# Side-chain changes in a minibinder against the hydrolase TatD

The target is the hydrolase TatD from an unclassified Chloroflexota bacterium.

Target sequence: MQRAVLKRQLALACELELPAILHNRESDEDLRRVVDDTPNSLRGVLHCFLADQAMADWAVARGFYIGVAGPITFQNVRHLPSIVRQIPRDRLLIETDCPYLAPHPMRGKRNEPAYLVHVAEKVAQVLDLPVEELARLTHENACRLFGVQ

Starting binder sequence: SLSREERVAIVASVVLNAKLGPEGLDEESAEEFMKEVEDGSVEVEEEDDNVSIFRIDGRTFLLVVFS

All structures and effects of sequence changes described here are computed predictions, not measurements.

## Step 1: L16W

The binder's Leu16, in helix 1, rests against the target's Pro113 and Leu116. With tryptophan in its place, the design ranks lower, and the starting design remains the parent sequence. Trp16 keeps the same partners, but the binder's neighbouring Asn17 loses its packing against the target's Thr138 and Ala142, so the larger ring may disturb the seating of the helix.

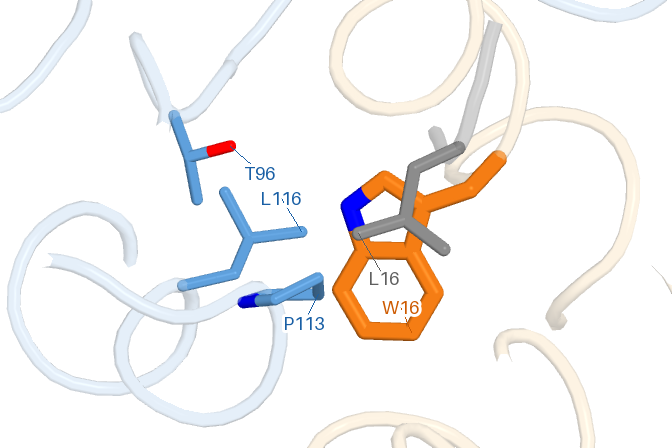
L16W beside the target's Thr96, Pro113 and Leu116, with the old side chain gray, the new one orange and target residues blue. Only one of the repeated predictions is pictured each time, with dashes for its possible hydrogen bonds; the text counts only contacts that most of the models share.

## Step 2: L63A

Leu63, on binder strand 3, lies against the target's Ile21. Shortening it to alanine gives a far poorer predicted binder. Ala63 hardly reaches Ile21, and in helix 1 the binder's Asn17 trades a hydrogen bond to the target's Ile94 backbone for one to Thr138. Leucine probably both covers Ile21 and helps to position the helix.

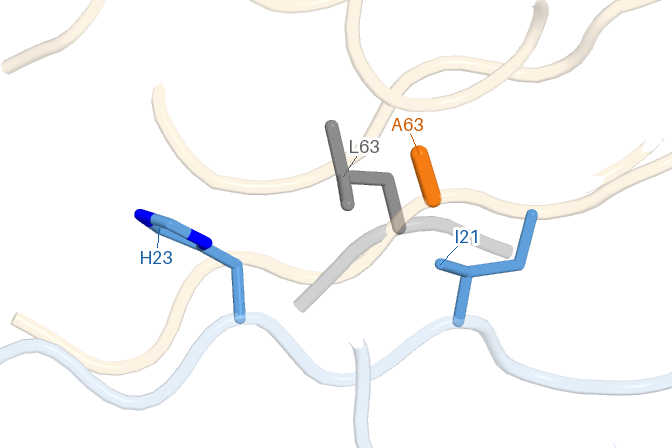
L63A with the target's Ile21 and His23.

## Step 3: E31S

Serine replaces Glu31, a residue of binder helix 2 with no consistent target contact. Predicted binding is essentially unchanged, and the parent sequence stays. Ser31 finds no steady partner either, suggesting that this position contributes little to recognition.

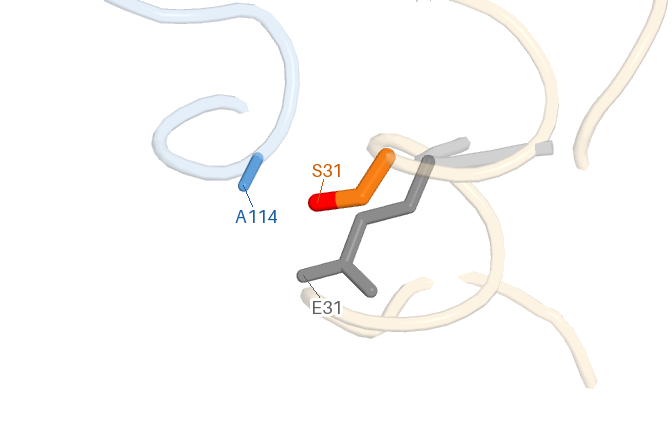
E31S with the target's Ala114.

## Step 4: A9I

Ala9 in binder helix 1, which has no regular partner on the target, becomes isoleucine. The design ranks about level with the parent sequence and is not adopted. Ile9 reaches the target's Pro99, but this extra nonpolar contact apparently brings no net benefit.

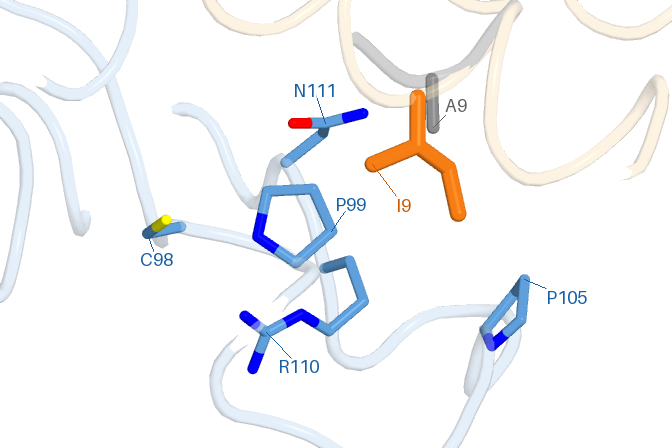
A9I with the target's Cys98, Pro99, Pro105, Arg110 and Asn111.

## Step 5: I10M and A30L

The binder's Ile10, in helix 1, contacts the target's His23 and His47, while Ala30 in binder helix 2 meets the target's Pro113. Changing them to methionine and leucine is predicted to impair binding. Met10 retains both histidines, and Leu30 shifts to the target's Ala114 and Leu116. The cost could come from methionine's flexibility or leucine's bulk; the two are not tested separately.

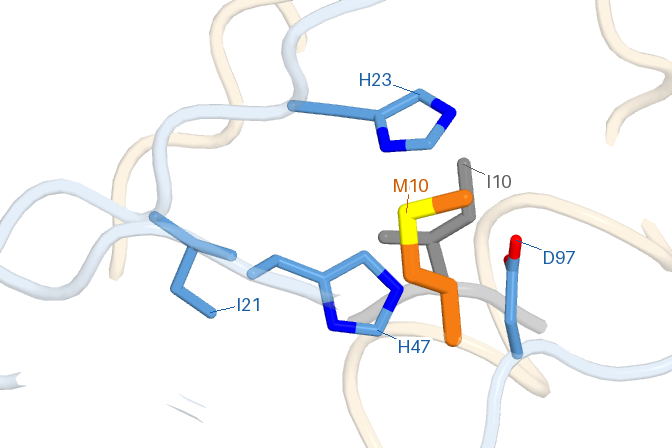
I10M with the target's Ile21, His23, His47 and Asp97.

## Step 6: D48S and V65D

Asp48 on binder strand 1, which grazes the target's Val5, becomes serine. Val65 on binder strand 3, which sits against the target's His23, becomes aspartate. The result is a better predicted binder, and both changes enter the parent sequence.

Asp65 hydrogen-bonds to His23, and Ser48 lightly touches the target's Gln9. The binder's Met34 and Phe61 gain contacts with the target's Asn111 and Ile21, respectively. A carboxylate is a natural acceptor for a histidine NH, which may explain the gain, although this step cannot divide the credit.

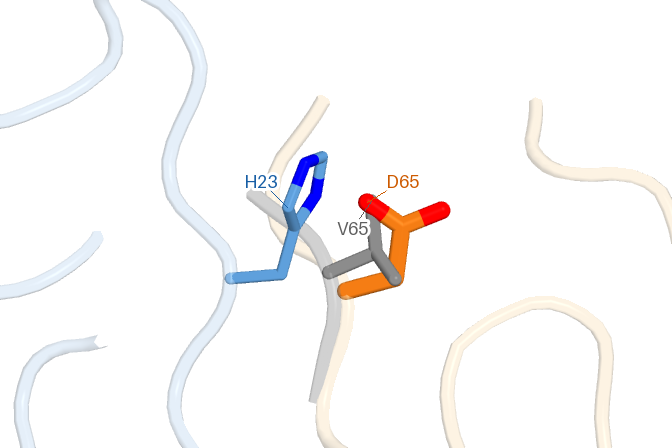
V65D with the target's His23.

## Step 7: L63F

The binder's Leu63, still against the target's Ile21, is enlarged to phenylalanine. This design ranks below the parent sequence. The ring touches both Ile21 and the target's His23, but the binder's Phe61 loses its own contact with Ile21. Since alanine also fares poorly, the site seems to suit leucine's intermediate size.

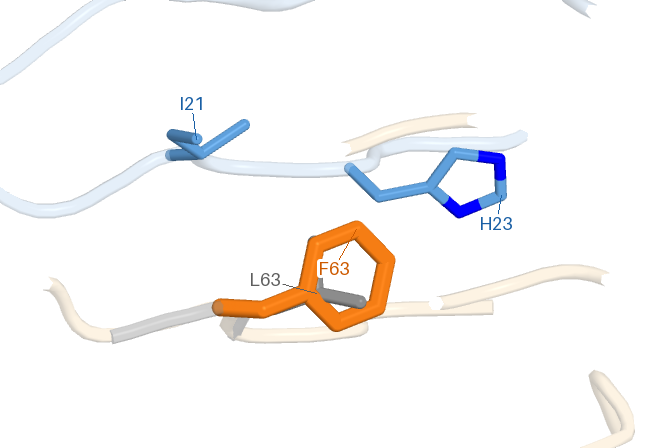
L63F with the target's Ile21 and His23.

## Step 8: A9F and I10H

In binder helix 1, Ala9 skims the target's Pro99 and Asn111, and the binder's Ile10 nestles among the target's His23, His47 and Pro99. Introducing phenylalanine and histidine is predicted to impair binding severely. Phe9 meets the target's Cys98, while His10 hydrogen-bonds to the target's His47 and Asp97. Those bonds may not repay the cost of burying a polar ring and losing isoleucine's packing, though the bulky Phe9 could also be responsible.

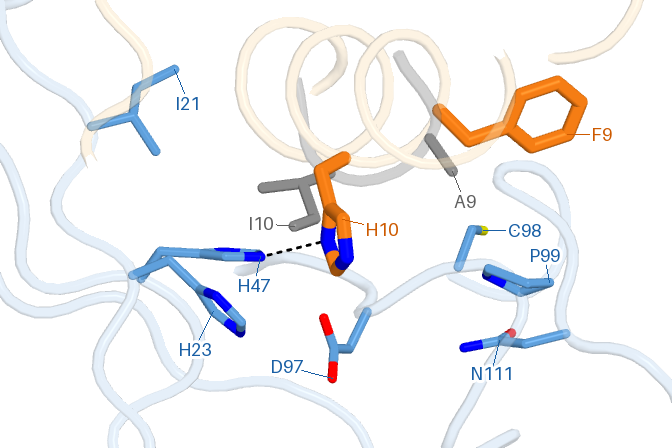
A9F and I10H with the target's His23, His47, Asp97, Cys98 and Pro99.

## Step 9: N17L

Asn17 in binder helix 1 hydrogen-bonds to the backbone of the target's Ile94 and fits among Ile94, Thr138 and Ala142. Leucine, similar in size but nonpolar, sends the design far down the ranking. Leu17 contacts the target's Ile94, Thr138 and His139, but its side chain cannot form hydrogen bonds. A target backbone group is probably left covered without a partner.

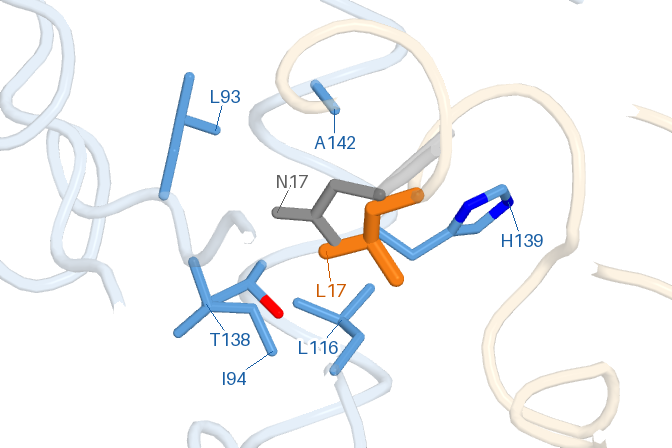
N17L with the target's Ile94, Thr138, His139 and Ala142.

## Step 10: L25I and F66L

Two binder loop residues change. Leu25 brushes the target's Val117 and Ala120, and Phe66 sets its ring against the target's Leu6, Asp30, Leu31 and Val34. The pair makes a poorer predicted binder. Ile25 settles against the target's Leu116 and Val117, but of the ring's partners Leu66 keeps only Leu31, and a backbone hydrogen bond to the target's Ser27 disappears. Reduced coverage at position 66 is the likelier cause, though it is not isolated.

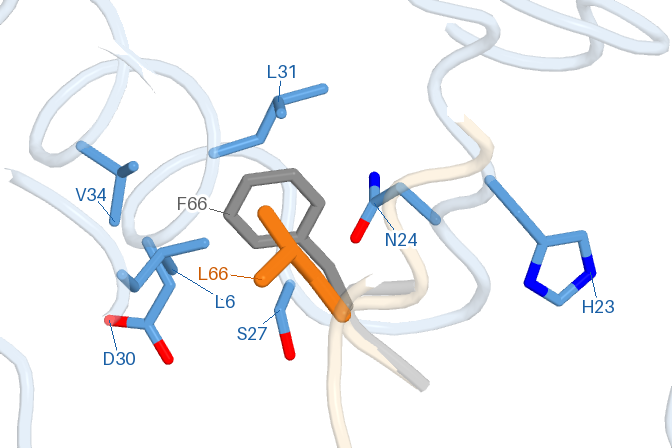
F66L with the target's Leu6, Ser27, Asp30, Leu31 and Val34.

## Step 11: D65S

The binder's Asp65, hydrogen-bonded to the target's His23, becomes serine while the binder's Ser48 stays in place. Predicted binding weakens. Ser65 makes only glancing contact with the histidine, perhaps because it is too short to keep the bond. This supports a contribution from aspartate itself in step 6.

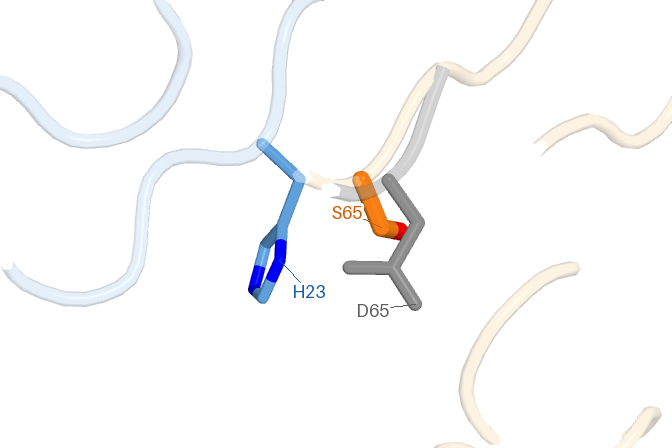
D65S with the target's His23.

## Step 12: L20Q and G24A

In the binder loop after helix 1, Leu20 leans on the target's Leu116, and Gly24 just reaches the target's Ala135. With glutamine and alanine there, the design ranks lower. Gln20 has no lasting contact, Ala24 only skims Leu116, and the binder's Asn17 loses its bond to the target's Ile94. Losing either a hydrophobic anchor or glycine's backbone freedom could reshape the loop.

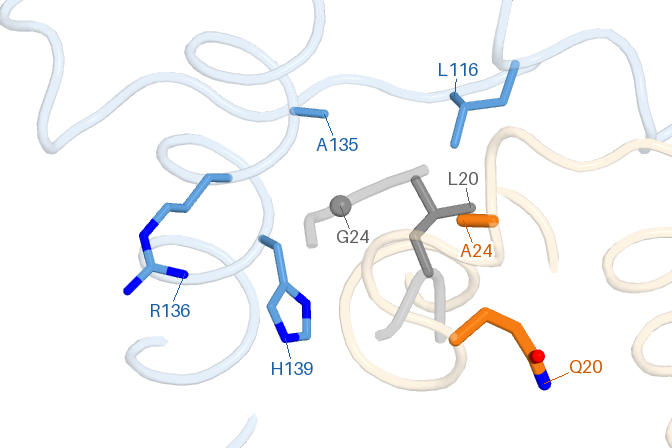
L20Q and G24A with the target's Leu116, Ala135, Arg136 and His139.

## Step 13: A9I and L62F

The binder's Ala9, in slight contact with the target's Pro99 and Asn111, again becomes isoleucine. Phenylalanine replaces Leu62 on binder strand 3, whose side chain meets the target's Ala13 and Ala20. Together they are predicted to impair binding.

Ile9 has no steady partner. Phe62 adds the target's Leu12 and Leu18, yet the binder's Asp65 loses its bond to the target's His23. Because A9I was neutral in an earlier parent sequence, suspicion falls on the ring, which may nudge the strand.

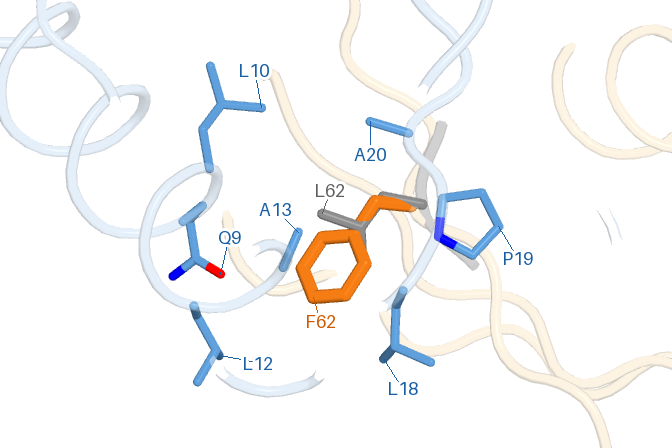
L62F with the target's Leu12, Ala13, Leu18 and Ala20.

## Step 14: E47L

Glu47 on binder strand 1, in marginal contact with the target's Gln9, becomes leucine. The change is predicted to improve binding and joins the parent sequence. Leu47 touches Gln9 just as faintly, and the binder's Phe66 loses contact with the target's Asp30. These contacts do not explain the gain.

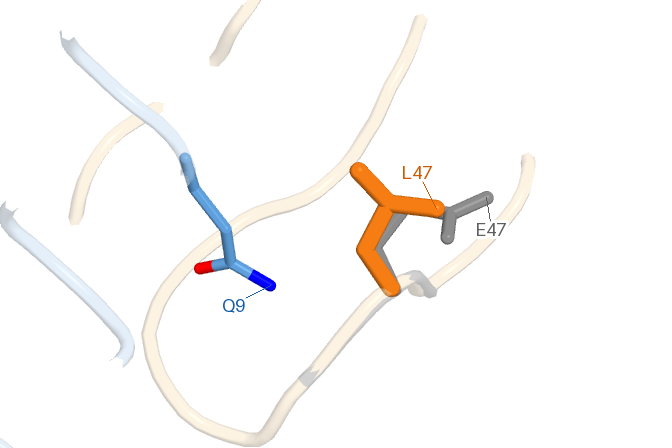
E47L with the target's Gln9.

## Step 15: N17M and M34V

The binder's Asn17, now hydrogen-bonded to the target's Ile94 backbone and Thr138, becomes methionine. Met34 in binder helix 2, which spans the target's Asn111 and Pro113, becomes valine. This is a poorer predicted binder. Met17 spreads across the target's Ile94, Leu116, Ala135, Thr138 and His139 without side-chain hydrogen bonds, and the binder's Val34 keeps only Pro113. As in step 9, nonpolar contact seems a poor substitute for the amide, although M34V may share the cost.

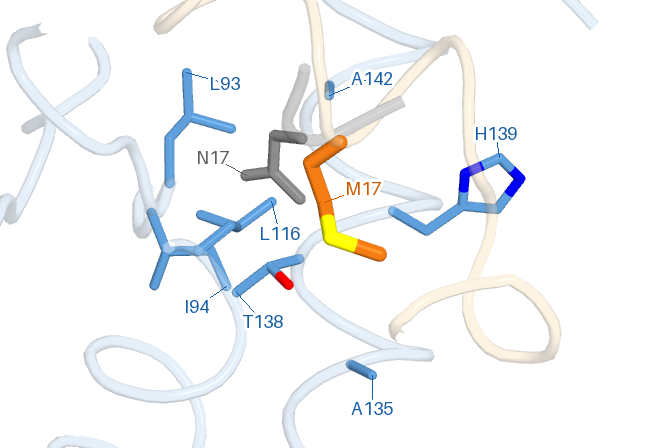
N17M with the target's Ile94, Leu116, Ala135, Thr138 and His139.

## Step 16: V15M

Val15 in binder helix 1 has no persistent target contact. With methionine there, the design ranks below the parent sequence. Met15 reaches the target's Phe146, and the binder's Ser13 gains hydrogen bonds to the target's Thr96, so the contacts leave the decline unexplained.

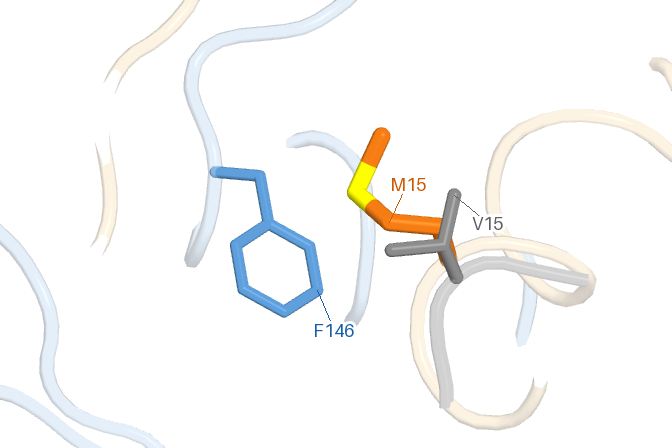
V15M with the target's Phe146.

## The resulting design: E47L, D48S and V65D

The best design is the one from step 14. It carries E47L, D48S and V65D and is a far better predicted binder than the starting design.

Final binder sequence: SLSREERVAIVASVVLNAKLGPEGLDEESAEEFMKEVEDGSVEVEELSDNVSIFRIDGRTFLLVDFS

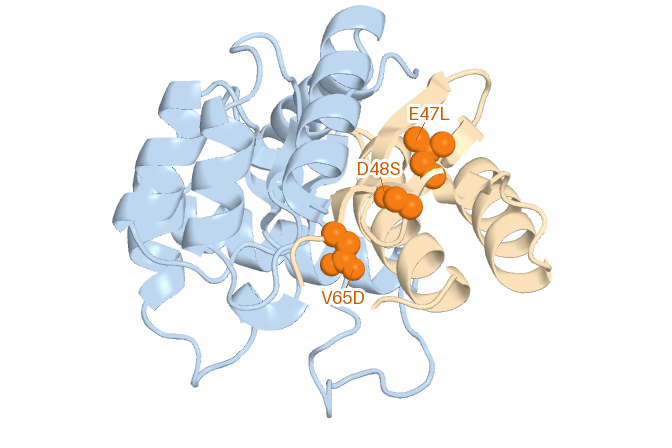
The final complex, with the target pale blue, the binder pale orange and the side chains changed by E47L, D48S and V65D as orange spheres.

## What this target wants from a binder

The predictions favor a binder strand whose backbone, at positions 62, 64 and 66, pairs with the target's Pro19, Ile21 and His23. Along it they prefer leucine at 63 over the target's Ile21, aspartate at 65 to bond with His23, and probably leucine at 62 and phenylalanine at 66, the latter covering the target's Leu6, Leu31 and Val34.

In binder helix 1, the clearest preference is asparagine at 17, bonded to the target's Ile94 backbone and Thr138. The binder's nonpolar Ile10, Leu20 and Met34 also appear worth keeping, though each is tested only in a paired change. Its Val14 and Phe61 both contact the target's Phe146 but are never varied. Leucine is favored over glutamate at binder position 47 for no evident reason.

The predictions argue against shrinking or enlarging the binder's Leu63, making position 17 nonpolar, or introducing Met15 or Trp16. Several lower-ranked designs add contacts, so matching the size and polarity of each site appears to matter more than touching more of the target.